Minibinder design against a bacterial NIPSNAP domain-containing protein

The target is a bacterial NIPSNAP domain-containing protein: MILEHRTYTFKPGTVDKWMKKYEADGLPVQKRHLNKFVGLYVSELGTLHTTVLMWAYDSLADREARRSAMYADPDWKKFISEVWALDAIQKQEVMIMNPASYSPPL

Starting minibinder: MEIKVTERGKTVEVRFSRDGKTLVFYFWENDEGNLSELPINWENVKLSEEEMLEFAELAVKELRKHGFTQDIKIQLDLL

The predicted pose of the binder on its target:
């Protein structure tokens, strides 16, 4: 299993709009196509206006096939268009990570 | 606009930057020997999907200039 770790940095006051939009319109589509939802976390202290979204896959090839199917879904195309129009996200930073051998299973 | 290509193992980065805006495409050599797009990193960018695709195609052209001859699969990874 590999872990995709996506950090989003937001304009002040916009995180709640993203959280509601993702729950309503993004997550259902991703659950339909992607592998394992790990979680979405919102910073409380430290670096503010930040979320971390994590999904796990069997491999990079598994991720590629699943995200390709997701991007072909009209519901995902609509979600992306609407999120882009929110103009809430300032930065996207993504890491593809391998679990250490002693990590709990993904 | 600055364009920088950096190779690192089986991955390659194409970085576009201008005026505090960055757009970074990553590619990896898949099991078929082709380059496949990885997640896009970006900061302070407000582009349509069409404009992002134009930058992805420009990234491919930059890779060709750097001697990459494989098939390259584009998959815009905006979110």

All structures and binding effects described here are computed, and none is measured in the laboratory.

Round 1 makes the binder strand mutations W28->I and W42->L. W28 rests on target L60 and A61, and W42 on target W84 and I89 through Q92. Predicted engagement of the target is about unchanged, so the start remains the parent sequence, the best design so far. Both smaller side chains cover less surface, but L42 keeps the backbone hydrogen bond with target Q92, which may cushion the loss.

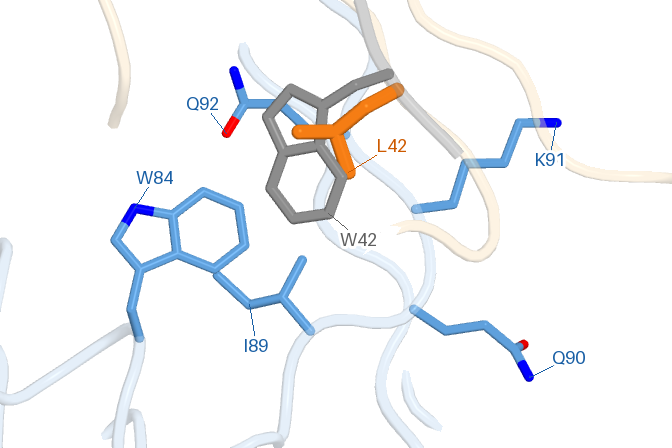
W42->L, with the old side chain gray, the new one orange, and target W84 and I89 through Q92 blue. Dashes in these pictures mark polar contacts in a single prediction; the text goes by what most predictions agree on, which may be fewer bonds.

Round 2 combines L38->Y, I40->V, N44->S and D77->N. L38 grazes target L60, I40 and N44 make backbone bonds to target Q92 and Q90, and D77 forms salt bridges with target R6, R63 and R67. Modelled binding holds steady, and the parent sequence stays. N77 trades the bridges for a hydrogen bond to target R67. Relief of repulsion from target E4, and Y38 meeting target I96, may compensate.

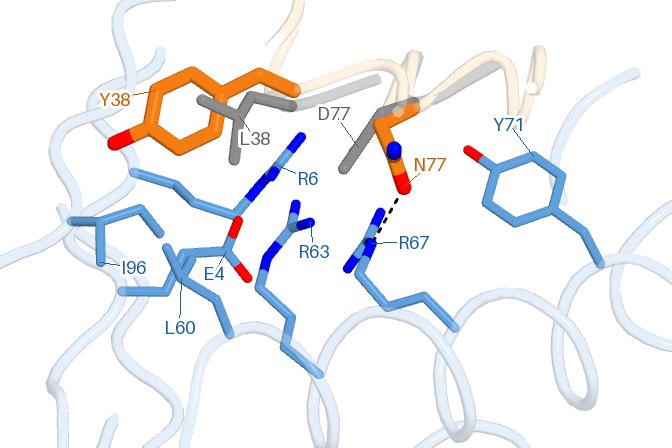
D77->N and L38->Y near target E4, R6, R63, R67 and I96.

Round 3 tries E37->L and P39->G in the binder's fourth strand. E37 has no lasting contact, while P39 lies against target R63, V94 and I96. Relative to the parent sequence, this is predicted to be a better binder, and it takes over. Neither new residue makes steady contact, but binder L38 gains a backbone bond to target R63 and packing against target I96. Removing proline may let the strand settle.

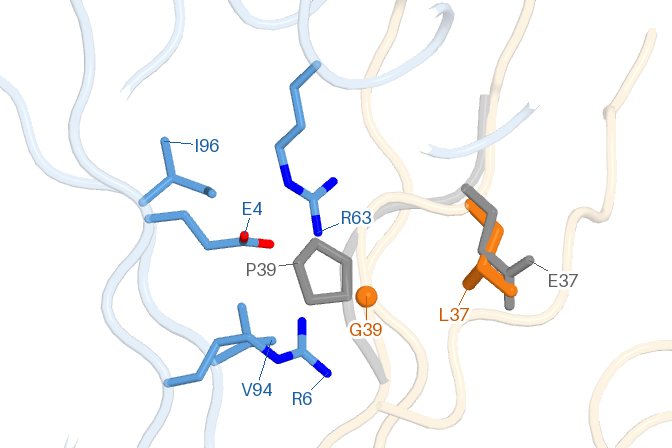
P39->G and E37->L near target R63, V94 and I96.

Round 4 introduces I40->R, E43->N, Q75->D and L79->M. The first three old residues contact target Q92, K91 and S68, respectively. The terminal L79 sits among target Y8, I80 and V83, its backbone bonding to target R6, R67 and Y71. The predicted outcome is a large loss of affinity, and the set is dropped. M79 reaches target W18, Y22 and F79, but those backbone bonds vanish, as does binder D77's bridge to target R63. These polar losses may outweigh the added packing.

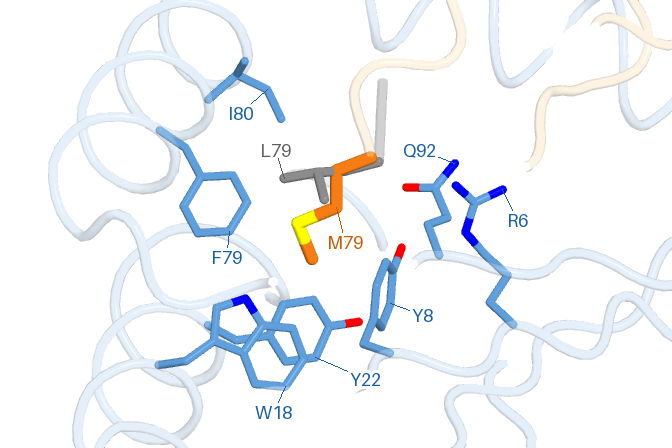
L79->M near target R6, Y8, W18, Y22, F79 and I80.

Round 5 tests L38->I, E43->I, S48->T and L79->H. L38 contacts target R63 and I96, E43 meets target K91, S48 skims target W84, and L79 occupies the pocket at target Y8. Put simply, this binder is expected to stick less tightly, and it is discarded. H79 hydrogen-bonds to target W18 and touches more of the pocket, but the binder's tail loses backbone bonds to target R6 and Y71, and I38 misses target I96. No single mutation can be blamed.

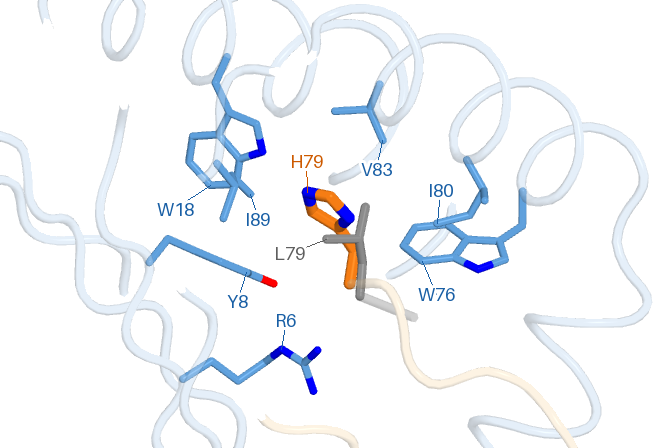
L79->H near target R6, Y8, W18, W76 and I89.

Round 6 pairs E49->Q with L79->H. E49, in the binder's first helix, has no stable partner, and L79 lies against target Y8, I80 and V83. Computed engagement stays about level, so neither is kept. Q49 reaches target I80, while H79 again bonds to target W18 as the tail loses backbone bonds, possibly an even trade.

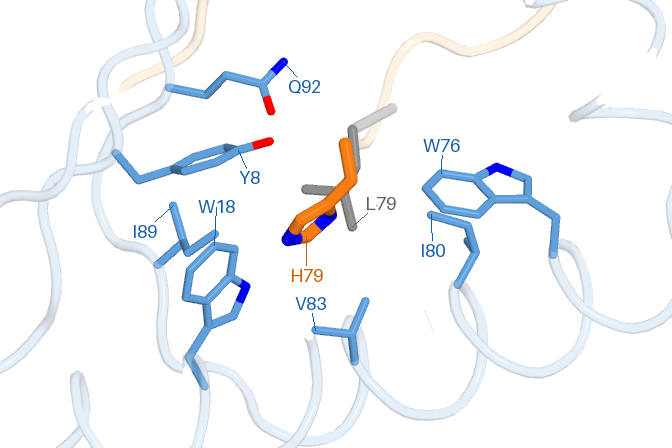
L79->H near target Y8, W18, W76, I80 and V83.

Round 7 pairs L38->A with E49->Q. L38 leans on target I96 and bonds through its backbone to target R63, while E49 is unengaged. Predicted binding improves, making this the parent sequence. A38 keeps the backbone bond, Q49 settles on target W84, and binder K73 bonds to target S68. Neutral glutamine may suit that aromatic surface better than charged glutamate, though its effect is not isolated.

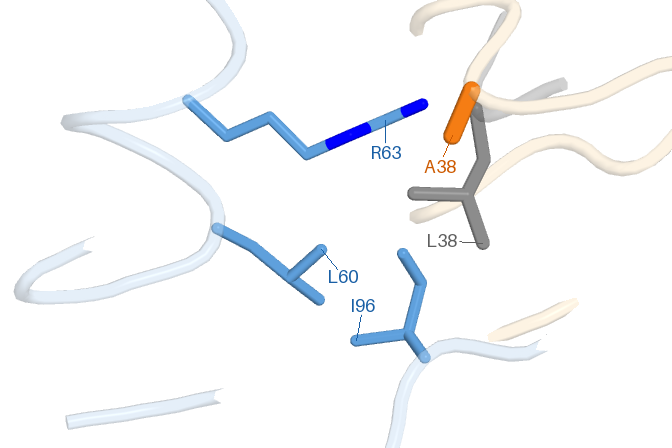
L38->A near target L60, R63 and I96.

Round 8 makes G39->Y, N41->V, W42->L and L78->A. G39 brushes target V94, N41 touches target E93 and bonds to the target V94 backbone, and W42 and L78 both rest on target W84. Relative to the parent sequence, this is predicted to be a far poorer binder, and it is dropped. Its placement on the target is too uncertain to assign contacts. Losing asparagine's bond while shrinking both neighbours of target W84 is a possible cause.

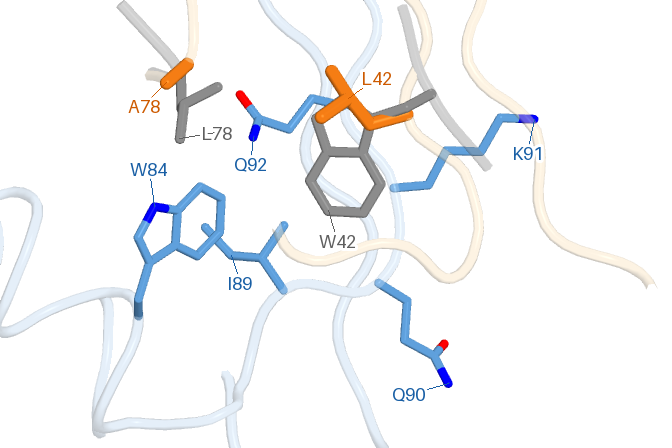
W42->L and L78->A with target W84 and I89 through Q92.

Round 9 combines S36->T, A38->I, G39->A and L79->H. S36 bonds to target E64 and A38 to target R63, G39 grazes target V94, and L79 sits by target Y8, I80 and V83. The predicted outcome is a gain of affinity, and all four enter the parent sequence. T36 and I38 keep their bonds, and the added methyls of T36 and A39 bring packing against target E64 and V94. H79 bonds to target W18 and also reaches target W76, F79 and I89. Since earlier H79 variants bring no gain, any benefit from it probably depends on context.

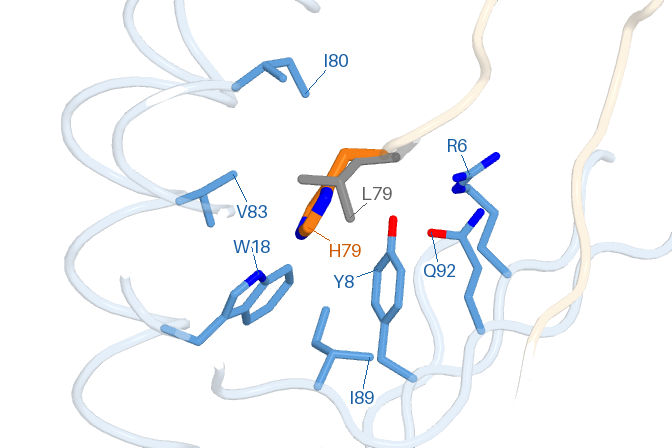
L79->H near target Y8, W18, I80, V83 and I89.

Round 10 tries I40->S and L76->F. I40 bonds through its backbone to target Q92, and L76 only skims target Y71. This binder is expected to stick much less tightly and is set aside. S40 adds a bond to target Q92, F76 remains peripheral, and binder Q49 leaves target W84. These contacts hardly explain so large a loss, so the original side chains may support the binder's own fold.

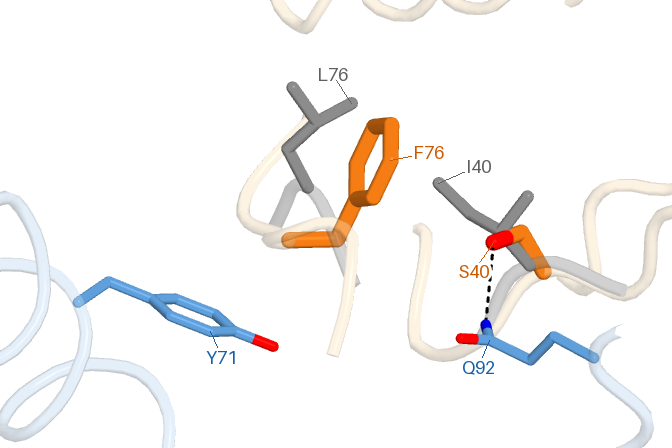
I40->S and L76->F near target Y71 and Q92.

Round 11 tests S48->A and Q49->S. S48 brushes target W84, and Q49 spans target I80 and W84. Predicted engagement wanes sharply, and the parent sequence stays. A48 keeps the glancing contact, but S49 has no steady partner, probably being too short to reach the target helix.

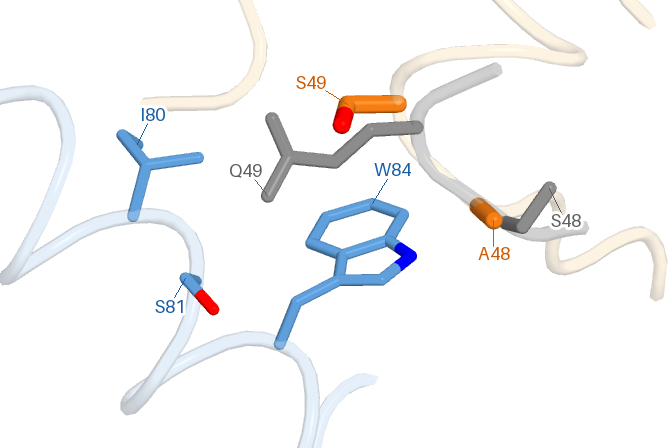
Q49->S and S48->A near target I80, S81 and W84.

Round 12 makes W28->Y and W42->Y. W28 covers target L60, A61 and E64, and W42 covers target W84 and I89 through Q92. Modelled binding deteriorates, so both tryptophans stay. Y28 retains only target L60, and Y42 loses target Q90 and K91. Reduced coverage may be responsible, although the starting design tolerates smaller aliphatic residues at both positions.

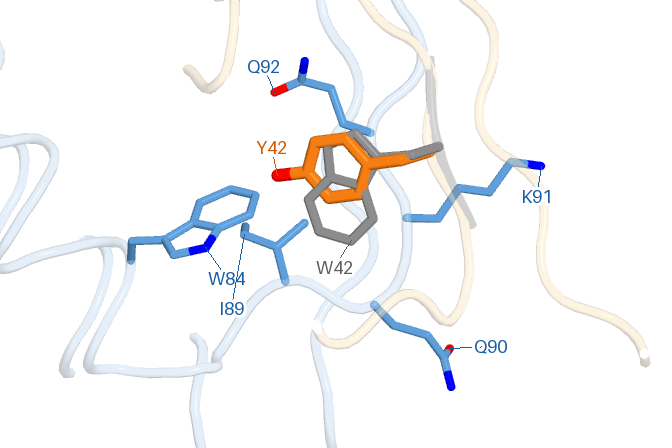
W42->Y near target W84 and I89 through Q92.

Round 13 introduces S48->T and Q49->M, where S48 grazes target W84 and Q49 lies on target I80 and W84. The result is predicted to be a roughly equivalent binder to the parent sequence, which is retained. T48 stays marginal, while M49 keeps both contacts and adds target S81. A long neutral side chain may matter more here than the amide.

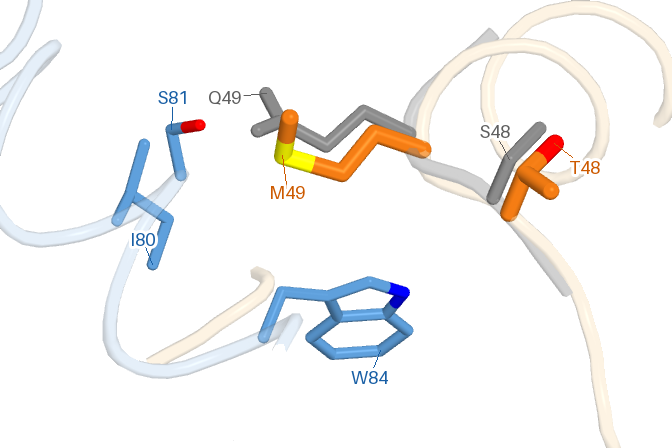
Q49->M and S48->T near target I80, S81 and W84.

Round 14 restores two starting residues with T36->S and Q49->E. T36 touches and bonds to target E64, and Q49 rests on target I80 and W84. The predicted outcome is a loss of affinity, and neither is kept. S36 holds the bond without the packing, and E49 only skims the target helix, plausibly because burying a charge there is costly.

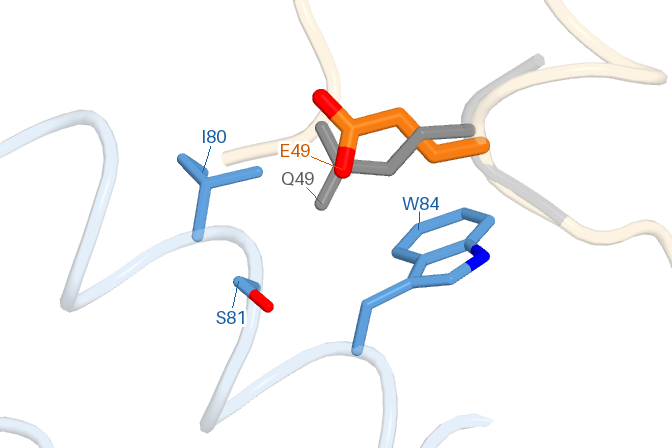
Q49->E near target I80, S81 and W84.

Round 15 tries I40->M and W42->T. Both old residues make backbone bonds to target Q92, and W42 spreads from target W84 onto the adjacent strand. Put simply, this binder is expected to stick far less tightly, and it is discarded. The backbone bonds survive and T42 adds a bond to target Q92, but all the tryptophan's packing disappears. A small polar residue probably cannot replace that surface, though M40 may contribute.

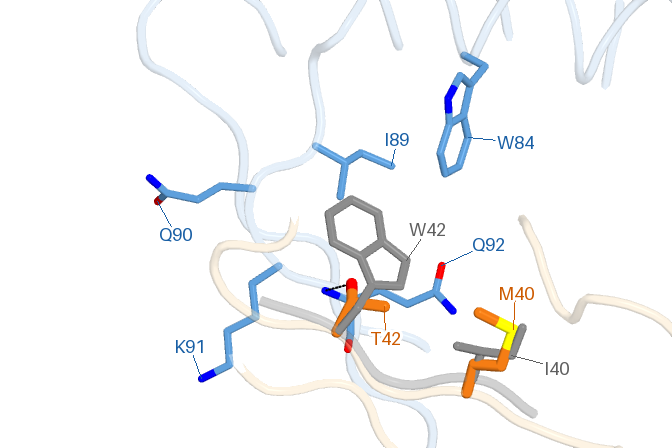
W42->T and I40->M near target W84 and I89 through Q92.

Round 16 tests D77->Q and H79->Y. D77 forms salt bridges with target R6 and R67, and H79 bonds to target W18 within the pocket. Computed engagement falls steeply, and the parent sequence stays. Q77 merely rests on target Y71, and Y79 occupies the pocket without the bond to target W18. Either loss could matter, but D77->N is tolerated in round 2, so charge alone may not explain it.

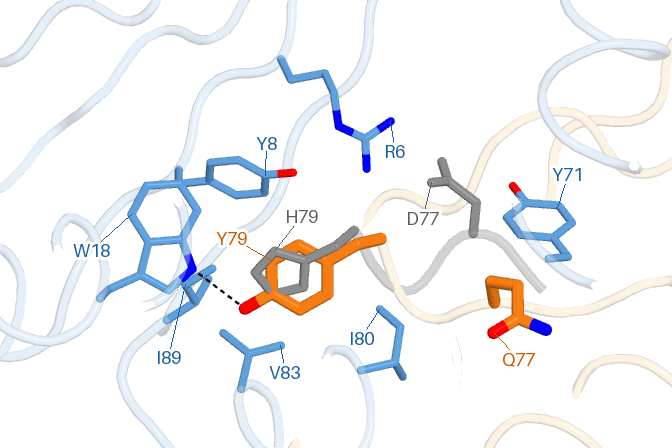
H79->Y and D77->Q near target R6, Y8, W18 and Y71.

The best design comes from round 9 and carries S36->T, E37->L, L38->I, P39->A, E49->Q and L79->H relative to the start. It is predicted to bind far better than the starting design, with a confidently modelled interface.

Final sequence: MEIKVTERGKTVEVRFSRDGKTLVFYFWENDEGNLTLIAINWENVKLSQEEMLEFAELAVKELRKHGFTQDIKIQLDLH

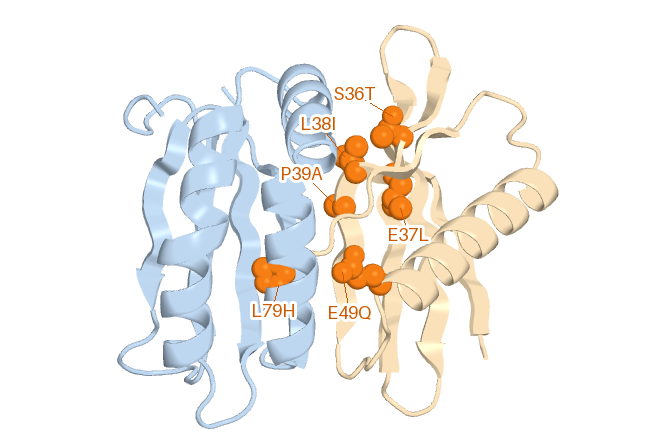
The final complex, with the target pale blue, the binder pale orange, and side chains that differ from the start as orange spheres.

Against this target, the predictions favor a binder strand and adjoining loop that hydrogen-bond along target Q90, Q92 and V94, with a small residue instead of proline at binder position 39, isoleucine at 40 and a large hydrophobic residue, preferably tryptophan, at 42. Target I80 and W84 suit a long uncharged side chain, glutamine or methionine, at binder position 49. Binder W28 and T36 cover the helix around target E64, binder D77 pairs with target arginines, and the pocket at target Y8 and W18 accepts leucine or, in suitable company, histidine at binder position 79.

The predictions disfavor variants with serine or glutamate at binder position 49, threonine at 42, or methionine or tyrosine at 79, and extra contacts do not reliably help. Every round changes several residues, so each single-position preference remains an inference.